Mutational analysis of a minibinder against a DUF6932 family protein from Geodermatophilaceae

Target sequence: MVLDEPPRDVGEWQQAAAALREVVPVCAAWLGGSFLSETLEPNDIDCVWVVDEGLLNTARADPETRRYLSLFANGLIRQDDMRVDCSILPWRPRPGIEMEDARDQEYAMWRGYWDDFWQRVRNGPKGAPRTTADALPRRGYVEVVLDGFPE

Starting binder sequence: RDLRASARPAPSGRWLILEVEVDGYFYRFDIPRELYDMAGDPLRVRLYLADPDEPGVPRPRGEPYEVELRRRR

In silico complex, binder last:
Amino acid sequence: MVLDEPPRDVGEWQQAAAALREVVPVCAAWLGGSFLSETLEPNDIDCVWVVDEGLLNTARADPETRRYLSLFANGLIRQDDMRVDCSILPWRPRPGIEMEDARDQEYAMWRGYWDDFWQRVRNGPKGAPRTTADALPRRGYVEVVLDGFPE
Amino acid sequence: RDLRASARPAPSGRWLILEVEVDGYFYRFDIPRELYDMAGDPLRVRLYLADPDEPGVPRPRGEPYEVELRRRR
Repeated sequence: MVLDEPPRDVGEWQQAAAALREVVPVCAAWLGGSFLSETLEPNDIDCVWVVDEGLLNTARADPETRRYLSLFANGLIRQDDMRVDCSILPWRPRPGIEMEDARDQEYAMWRGYWDDFWQRVRNGPKGAPRTTADALPRRGYVEVVLDGFPE
Repeated sequence: RDLRASARPAPSGRWLILEVEVDGYFYRFDIPRELYDMAGDPLRVRLYLADPDEPGVPRPRGEPYEVELRRRR
């Protein structure tokens, strides 16, 4: 089987980032997987946008903005003819160690999920069944600071 | 932390090849040059590196490494 789709256009990633930054400041982007490899031929660009939770919630108060932002969450942007596979991580750092509510638990869970997910490198062709080798942390991921983090 | 990092343009001209050595482990990231248009020059990049000998451990130890990548012609 020969993959017939070219590598995803980085220009589309730039357009998605610019569009998101018109709605909210974006602290940083997490880039991993095949996006960070010239020699792999992915069908998708893997990106997580790190956005302050408070600013995100404020933006979502407007129904039109909320719908627009859903295009960037959970990979929905692909359905609007953009080839960017992305998600949003609402940034909710904990100054203390206590989990006070469900949002703290959810943030810790998603933070850990993306941290683990990005350290892996797929050990076979795309679409092949996963093996235990795919779970080994063999690489890492890159955080690119964009608008920066609130103090 | 003994981090050695270098960057060079990829042959295609579309990527910057970032090579990193930490504690005898080698990592390579192909960074799209378009990031300079989005994030500026220099790029401020934080590296969250996997430890190949610690499978299932959810954390690299401590803070991520930070690297500044200046645009070169």

All structures were computed, and each effect reported here reflects a prediction about the interface rather than a measurement.

Design 1. R44L with L47K weakened predicted binding, and the complex could no longer be modelled with confidence. Both positions lay on binder strand 4, where R44 had formed a backbone hydrogen bond with target V145 and L47 had grazed target Y141 and V142. A charge beside these hydrophobic residues may have been unfavorable, although the mutations were not separated.

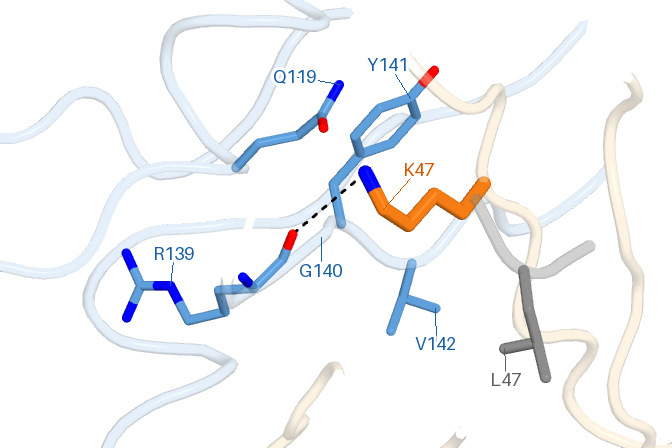
L47K near target Y141 and V142, with the old side chain gray, the new one orange and target residues blue. These views use one predicted model apiece and draw its polar contacts as dashes; only those that persist from model to model count as bonds in the text.

Design 2. Y27I and Y48L also gave weaker predicted binding and no reliable placement. Y27 had only brushed target R139, whereas Y48 had paired its backbone with target Y141, packed against Y141 and E143, and hydrogen-bonded to E143. Leucine lacks the ring and hydroxyl, making Y48L the likelier cause.

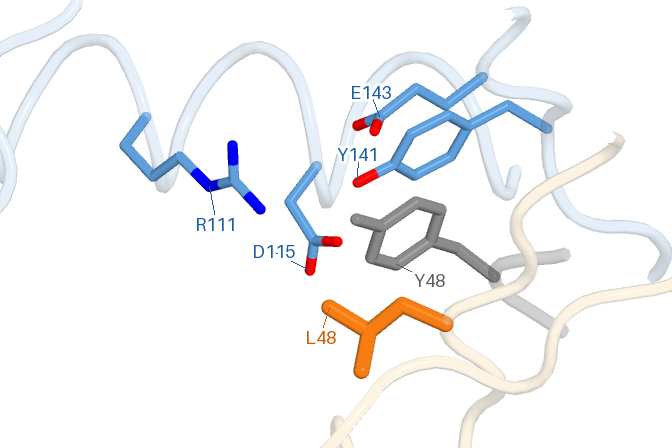
Y48L, laid onto the parent's pose, near target Y141 and E143.

Design 3. With L43M, predicted binding was stronger. The leucine, on strand 4, had made no persistent contact, but the longer, more flexible methionine reached target V144, probably improving hydrophobic packing. Binder L35 exchanged target V144 for F35, and binder D37 and M38 gained contacts with target Q14 and R21, respectively. This design became the parent.

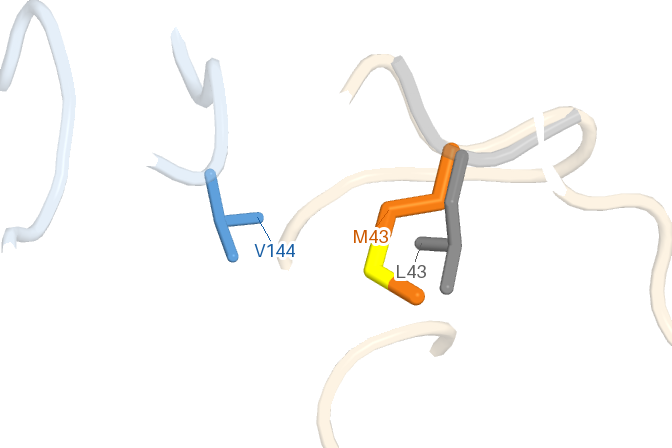
L43M beside target V144.

Design 4. Predicted binding was much weaker with I31E and E34R, leaving no dependable model. I31, on strand 3, had lightly touched target L36, while E34, on the helix, had packed against target V10 and Q14. Either the new charge on the strand or the bulky arginine could have been responsible.

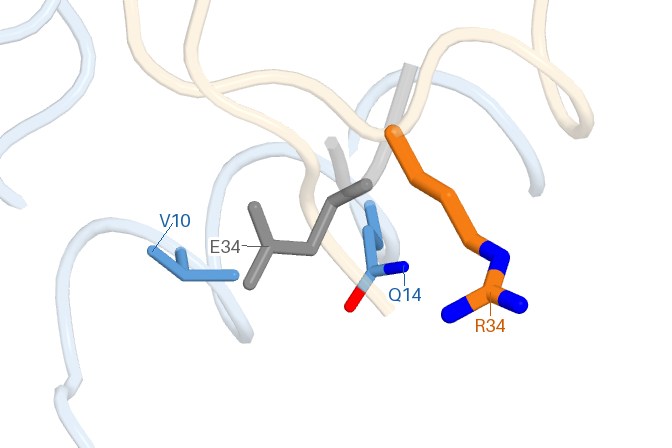
E34R, laid onto the parent's pose, near target V10 and Q14.

Design 5. The loop mutations S12E and P55E greatly weakened predicted binding, and the binder's position became uncertain. S12 had hydrogen-bonded to target E38, which a glutamate would be expected to repel. P55E also replaced a rigid ring that had rested on target P137.

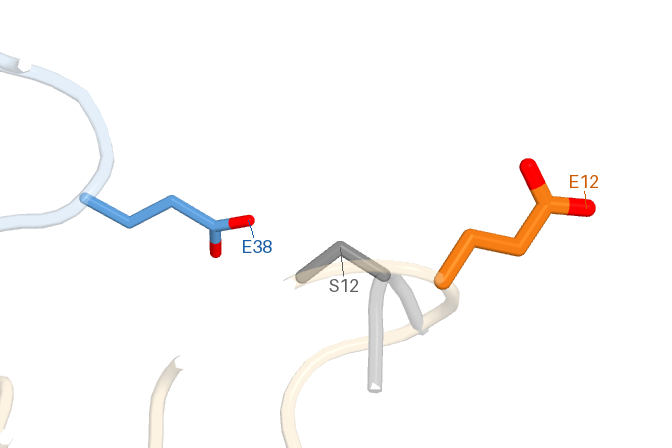
S12E, laid onto the parent's pose, near target E38.

Design 6. R14P with R46Q made predicted binding much weaker, with no trustworthy pose. R46 had formed a backbone hydrogen bond and a salt bridge with target E143 and had packed against E143, V145 and F149. Neutral glutamine cannot keep that salt bridge. R14 had scarcely touched target P7, but proline may have distorted the binder loop.

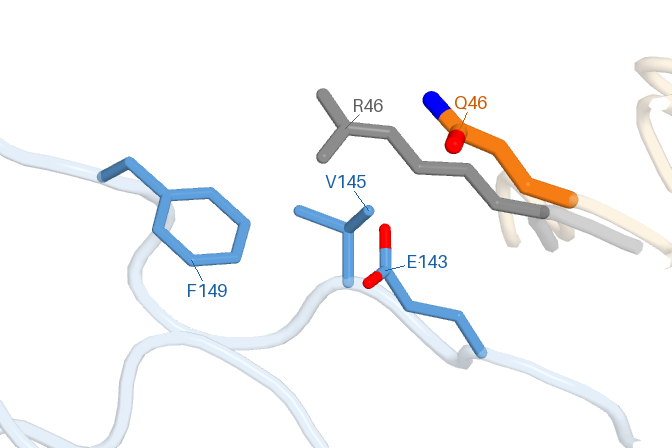
R46Q near target E143, V145 and F149.

Design 7. L47N alone left predicted binding much weaker and the complex poorly defined. The leucine's contact with target Y141 and V142 had been marginal, so it may also have supported the binder's fold. Together with design 1, this suggested that position 47 needed a hydrophobic side chain.

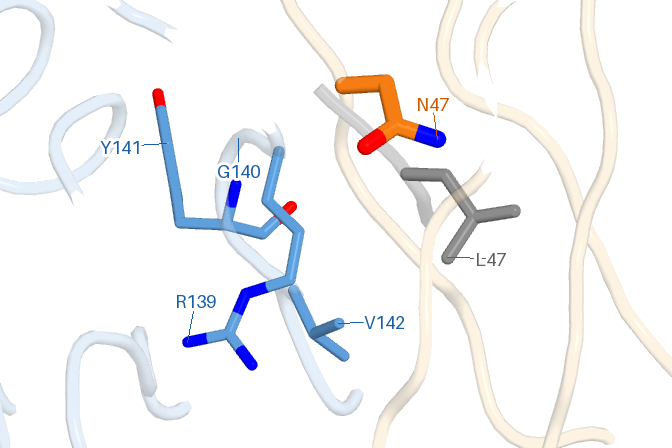
L47N, laid onto the parent's pose, near target Y141 and V142.

Design 8. W15F and P58L left predicted binding essentially unchanged. On strand 2, the smaller phenylalanine kept tryptophan's contact with target E38 but lost S37. L58 packed against target D115, Q119 and Y141, where proline had only skimmed Q119, while binder A50 lost target R138. Gains and losses may have cancelled, and neither mutation was kept.

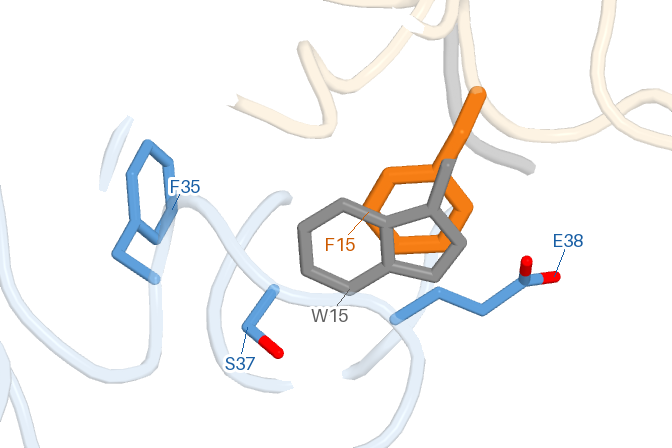
W15F near target S37 and E38.

Design 9. Predicted binding was about the same with D30T, which was not retained. The mutation removed a negative charge near target E38, but strand 3 also lost its hydrogen bonds to the target L36 and E38 backbones. The binder shifted, with T30 bonding to the target L40 backbone and packing on P42, and binder S12 moving from target E38 to E41.

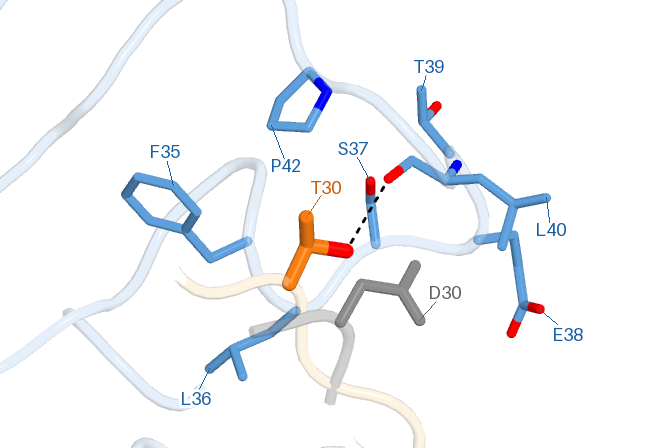
D30T beside target L36, E38, L40 and P42.

Design 10. A5V with F26R made predicted binding much stronger. Neither position, on strands 1 and 3, contacted the target persistently before or after, so direct contacts did not explain the gain. The binder shifted, bringing A10 and S12 against target E41 and releasing S12 and W15 from target E38. Similar changes had brought no benefit in design 9. Both mutations passed into the new parent.

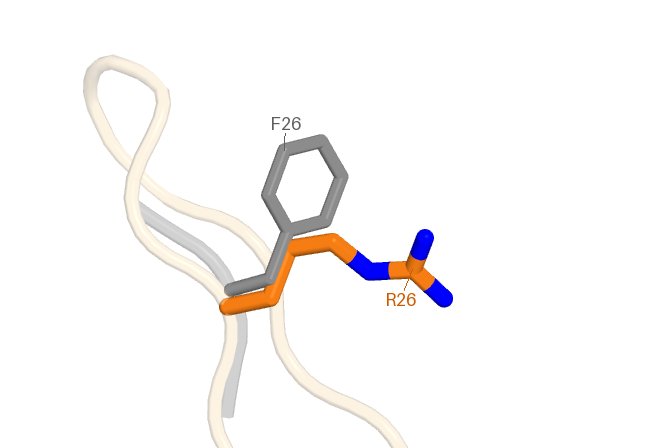
F26R, with the old binder laid onto the new pose and no target residue close enough to draw.

Design 11. R8I had no appreciable effect on predicted binding. Neither side chain maintained a target contact from this position on strand 1, and the parent was kept.

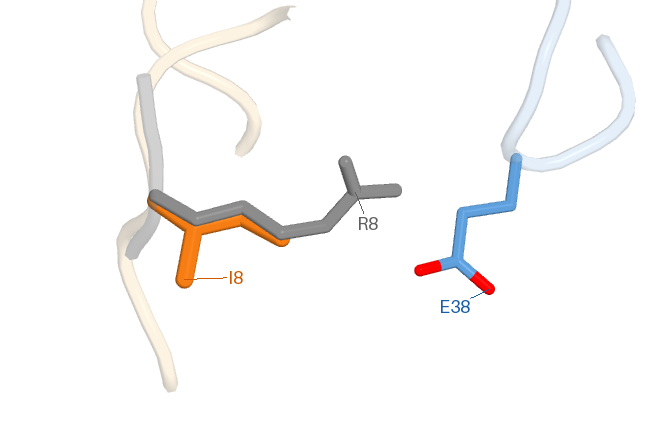
R8I near target E38.

Design 12. Combining F29Q and Y48H gave much weaker predicted binding and no credible pose. F29 had lain against target G32, G33, G140, Y141 and V142, where the glycines leave room for a flat ring and polar glutamine probably fitted poorly. Histidine may also have been too short to reproduce Y48's contacts with target Y141 and E143.

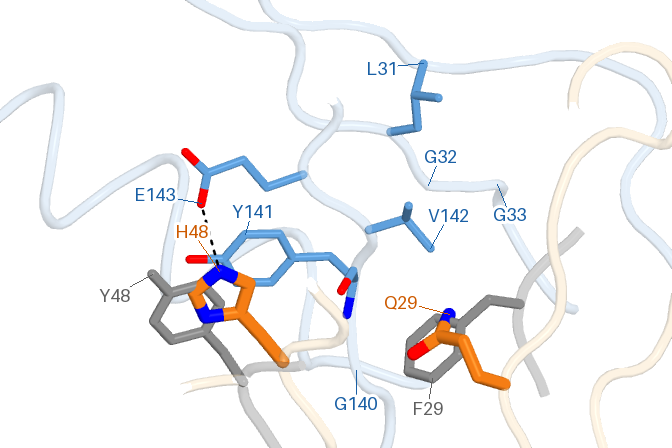
F29Q and Y48H near target G32, G33 and G140 to E143.

Design 13. S12L and L18Y weakened predicted binding considerably. L12 kept the backbone hydrogen bond to target E41 and packed against it, but lacked serine's side-chain bond. On strand 2, Y18 lost leucine's faint contact with target V142, and binder F29 lost target G140. The missing hydroxyl or crowding by tyrosine may have outweighed new packing by binder L35.

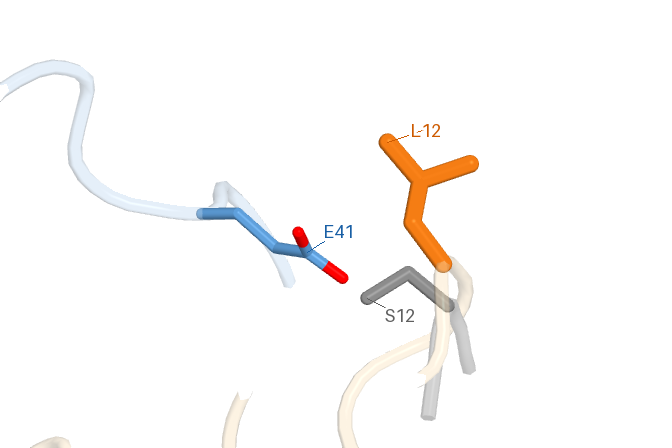
S12L beside target E41.

Design 14. With L18E and E34R, predicted binding was much weaker and the placement unreliable. E34 had packed against target W13, Q14 and Q79 and hydrogen-bonded to Q79, close to the like charge of D80. Arginine might have relieved that repulsion but may have been too large, and L18E put a charge near hydrophobic target V142. As in design 4, E34R was not tested alone.

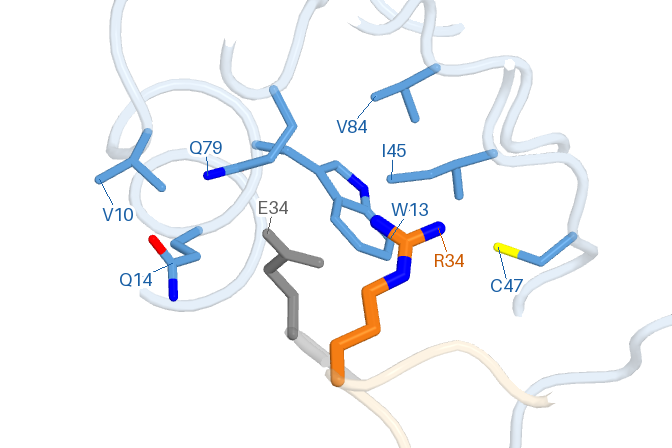
E34R, laid onto the parent's pose, near target W13, Q14 and Q79.

Design 15. E34A with Y36N strengthened predicted binding. Alanine gave up the hydrogen bond to target Q79 but still packed against W13, Q14 and Q79, without a negative charge near D80. Binder L35 gained target V144 and L146, while binder R14 traded a salt bridge with target D81 for packing on D80. Position 36, also helical, made no lasting contact before or after, so E34A was the more plausible contributor. Both were carried forward.

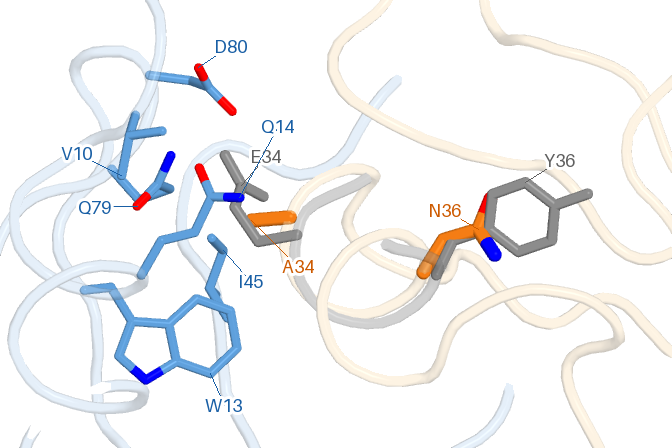
E34A and Y36N, with target W13, Q14, Q79 and D80.

Design 16. R28E and A39L gave much weaker predicted binding. From strand 3, R28 had hydrogen-bonded to the backbones of target S34, L36, S37 and L40. Glutamate, whose side chain cannot donate to backbone carbonyls, kept none of these contacts. L39 packed against target V144 and L146 more fully than alanine, but may have displaced binder L35, which lost target A29 and L31.

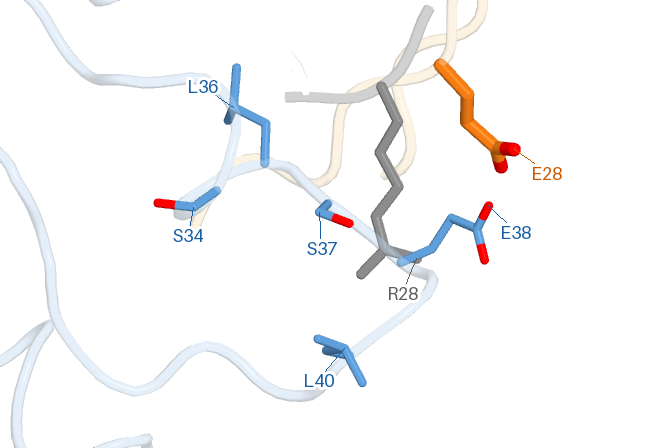
R28E near target S34, L36, S37 and L40.

Design 17. Predicted binding became much weaker with the helix mutations A34S and M38I. Serine only grazed target V10 and Q14, losing alanine's packing on W13 and Q79. I38 kept target W13, Q14 and the backbone hydrogen bond to R21, but lost A17. Binder R14 also stopped packing on target D80 and M82. Both substitutions are less favorable in helices and may have loosened the fit.

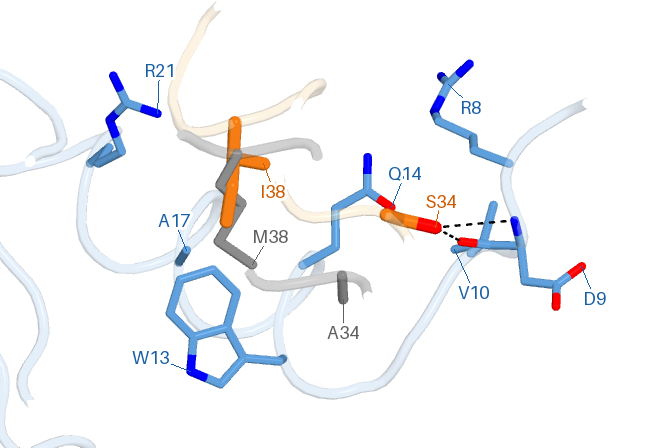
M38I and A34S near target V10, W13, Q14, A17 and R21.

Design 18. R8E with R46K made little difference to predicted binding and was not kept. A salt bridge that R8 made with target E38 in this parent was lost, apparently at little cost. K46 preserved the backbone bond, packing and salt bridge with target E143, suggesting, alongside design 6, that positive charge mattered more than arginine itself.

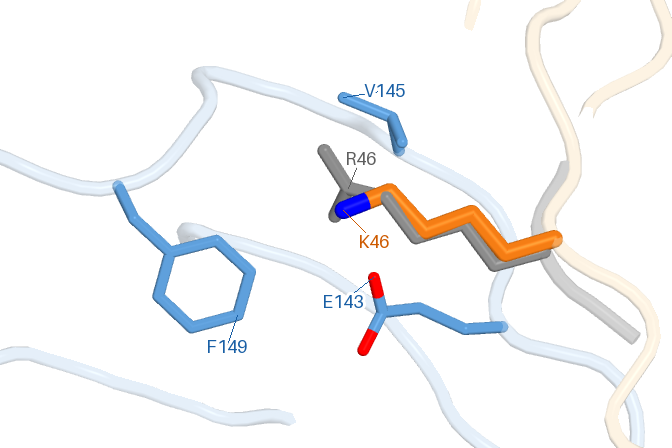
R46K near target E143, V145 and F149.

Design 19. R14K left predicted binding much as it was, and the parent was retained. Like arginine, lysine hydrogen-bonded to the target D80 backbone and packed against D80 and M82, so either long, basic side chain appeared suitable.

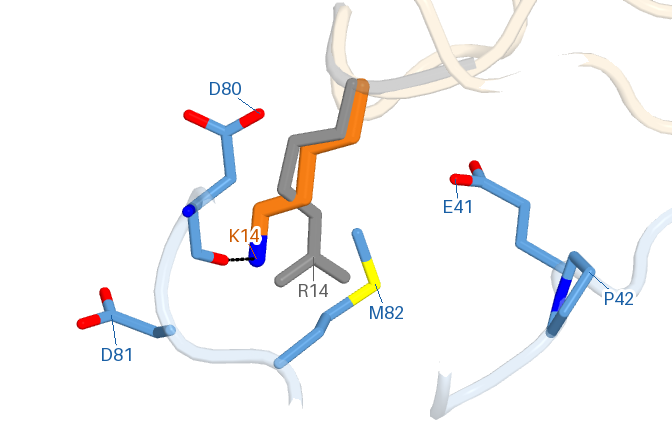
R14K beside target D80 and M82.

Design 15 was the best overall, combining A5V, F26R, E34A, Y36N and L43M. Its interface was modelled with confidence, and its predicted binding was much stronger than the starting binder's.

Final binder sequence: RDLRVSARPAPSGRWLILEVEVDGYRYRFDIPRALNDMAGDPMRVRLYLADPDEPGVPRPRGEPYEVELRRRR

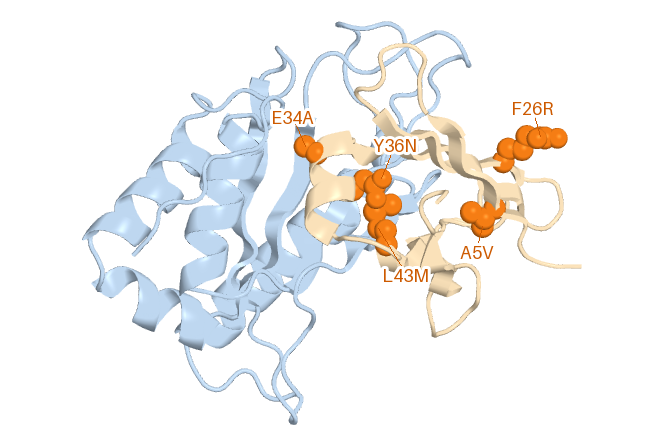
The final complex, with the target pale blue, the binder pale orange and side chains that differ from the start as orange spheres.

The predictions favored a binder that paired its backbone, at positions 44, 46, 48 and 50, with the target segment from R139 to V145. Along this strand they favored methionine at 43 against target V144, a positive charge at 46 for target E143, hydrophobic leucine at 47 and tyrosine at 48. Nearby, they favored an aromatic ring at 29 over the target's glycines, and hydrogen-bond donors at 28 and 12 for the target loop from S34 to E41. Around target W13, the preferred helix carried small, nonpolar A34 with L35 and M38, and either arginine or lysine suited position 14 beside target D80. V5 and R26 together were favored for reasons the contacts did not reveal.

The clearest change to avoid was a polar residue at 47. Acidic residues at 12, 18, 28 or 31, arginine or serine at 34, and replacements for F29 or Y48 also accompanied weaker predicted binding, although each was tested only alongside another mutation.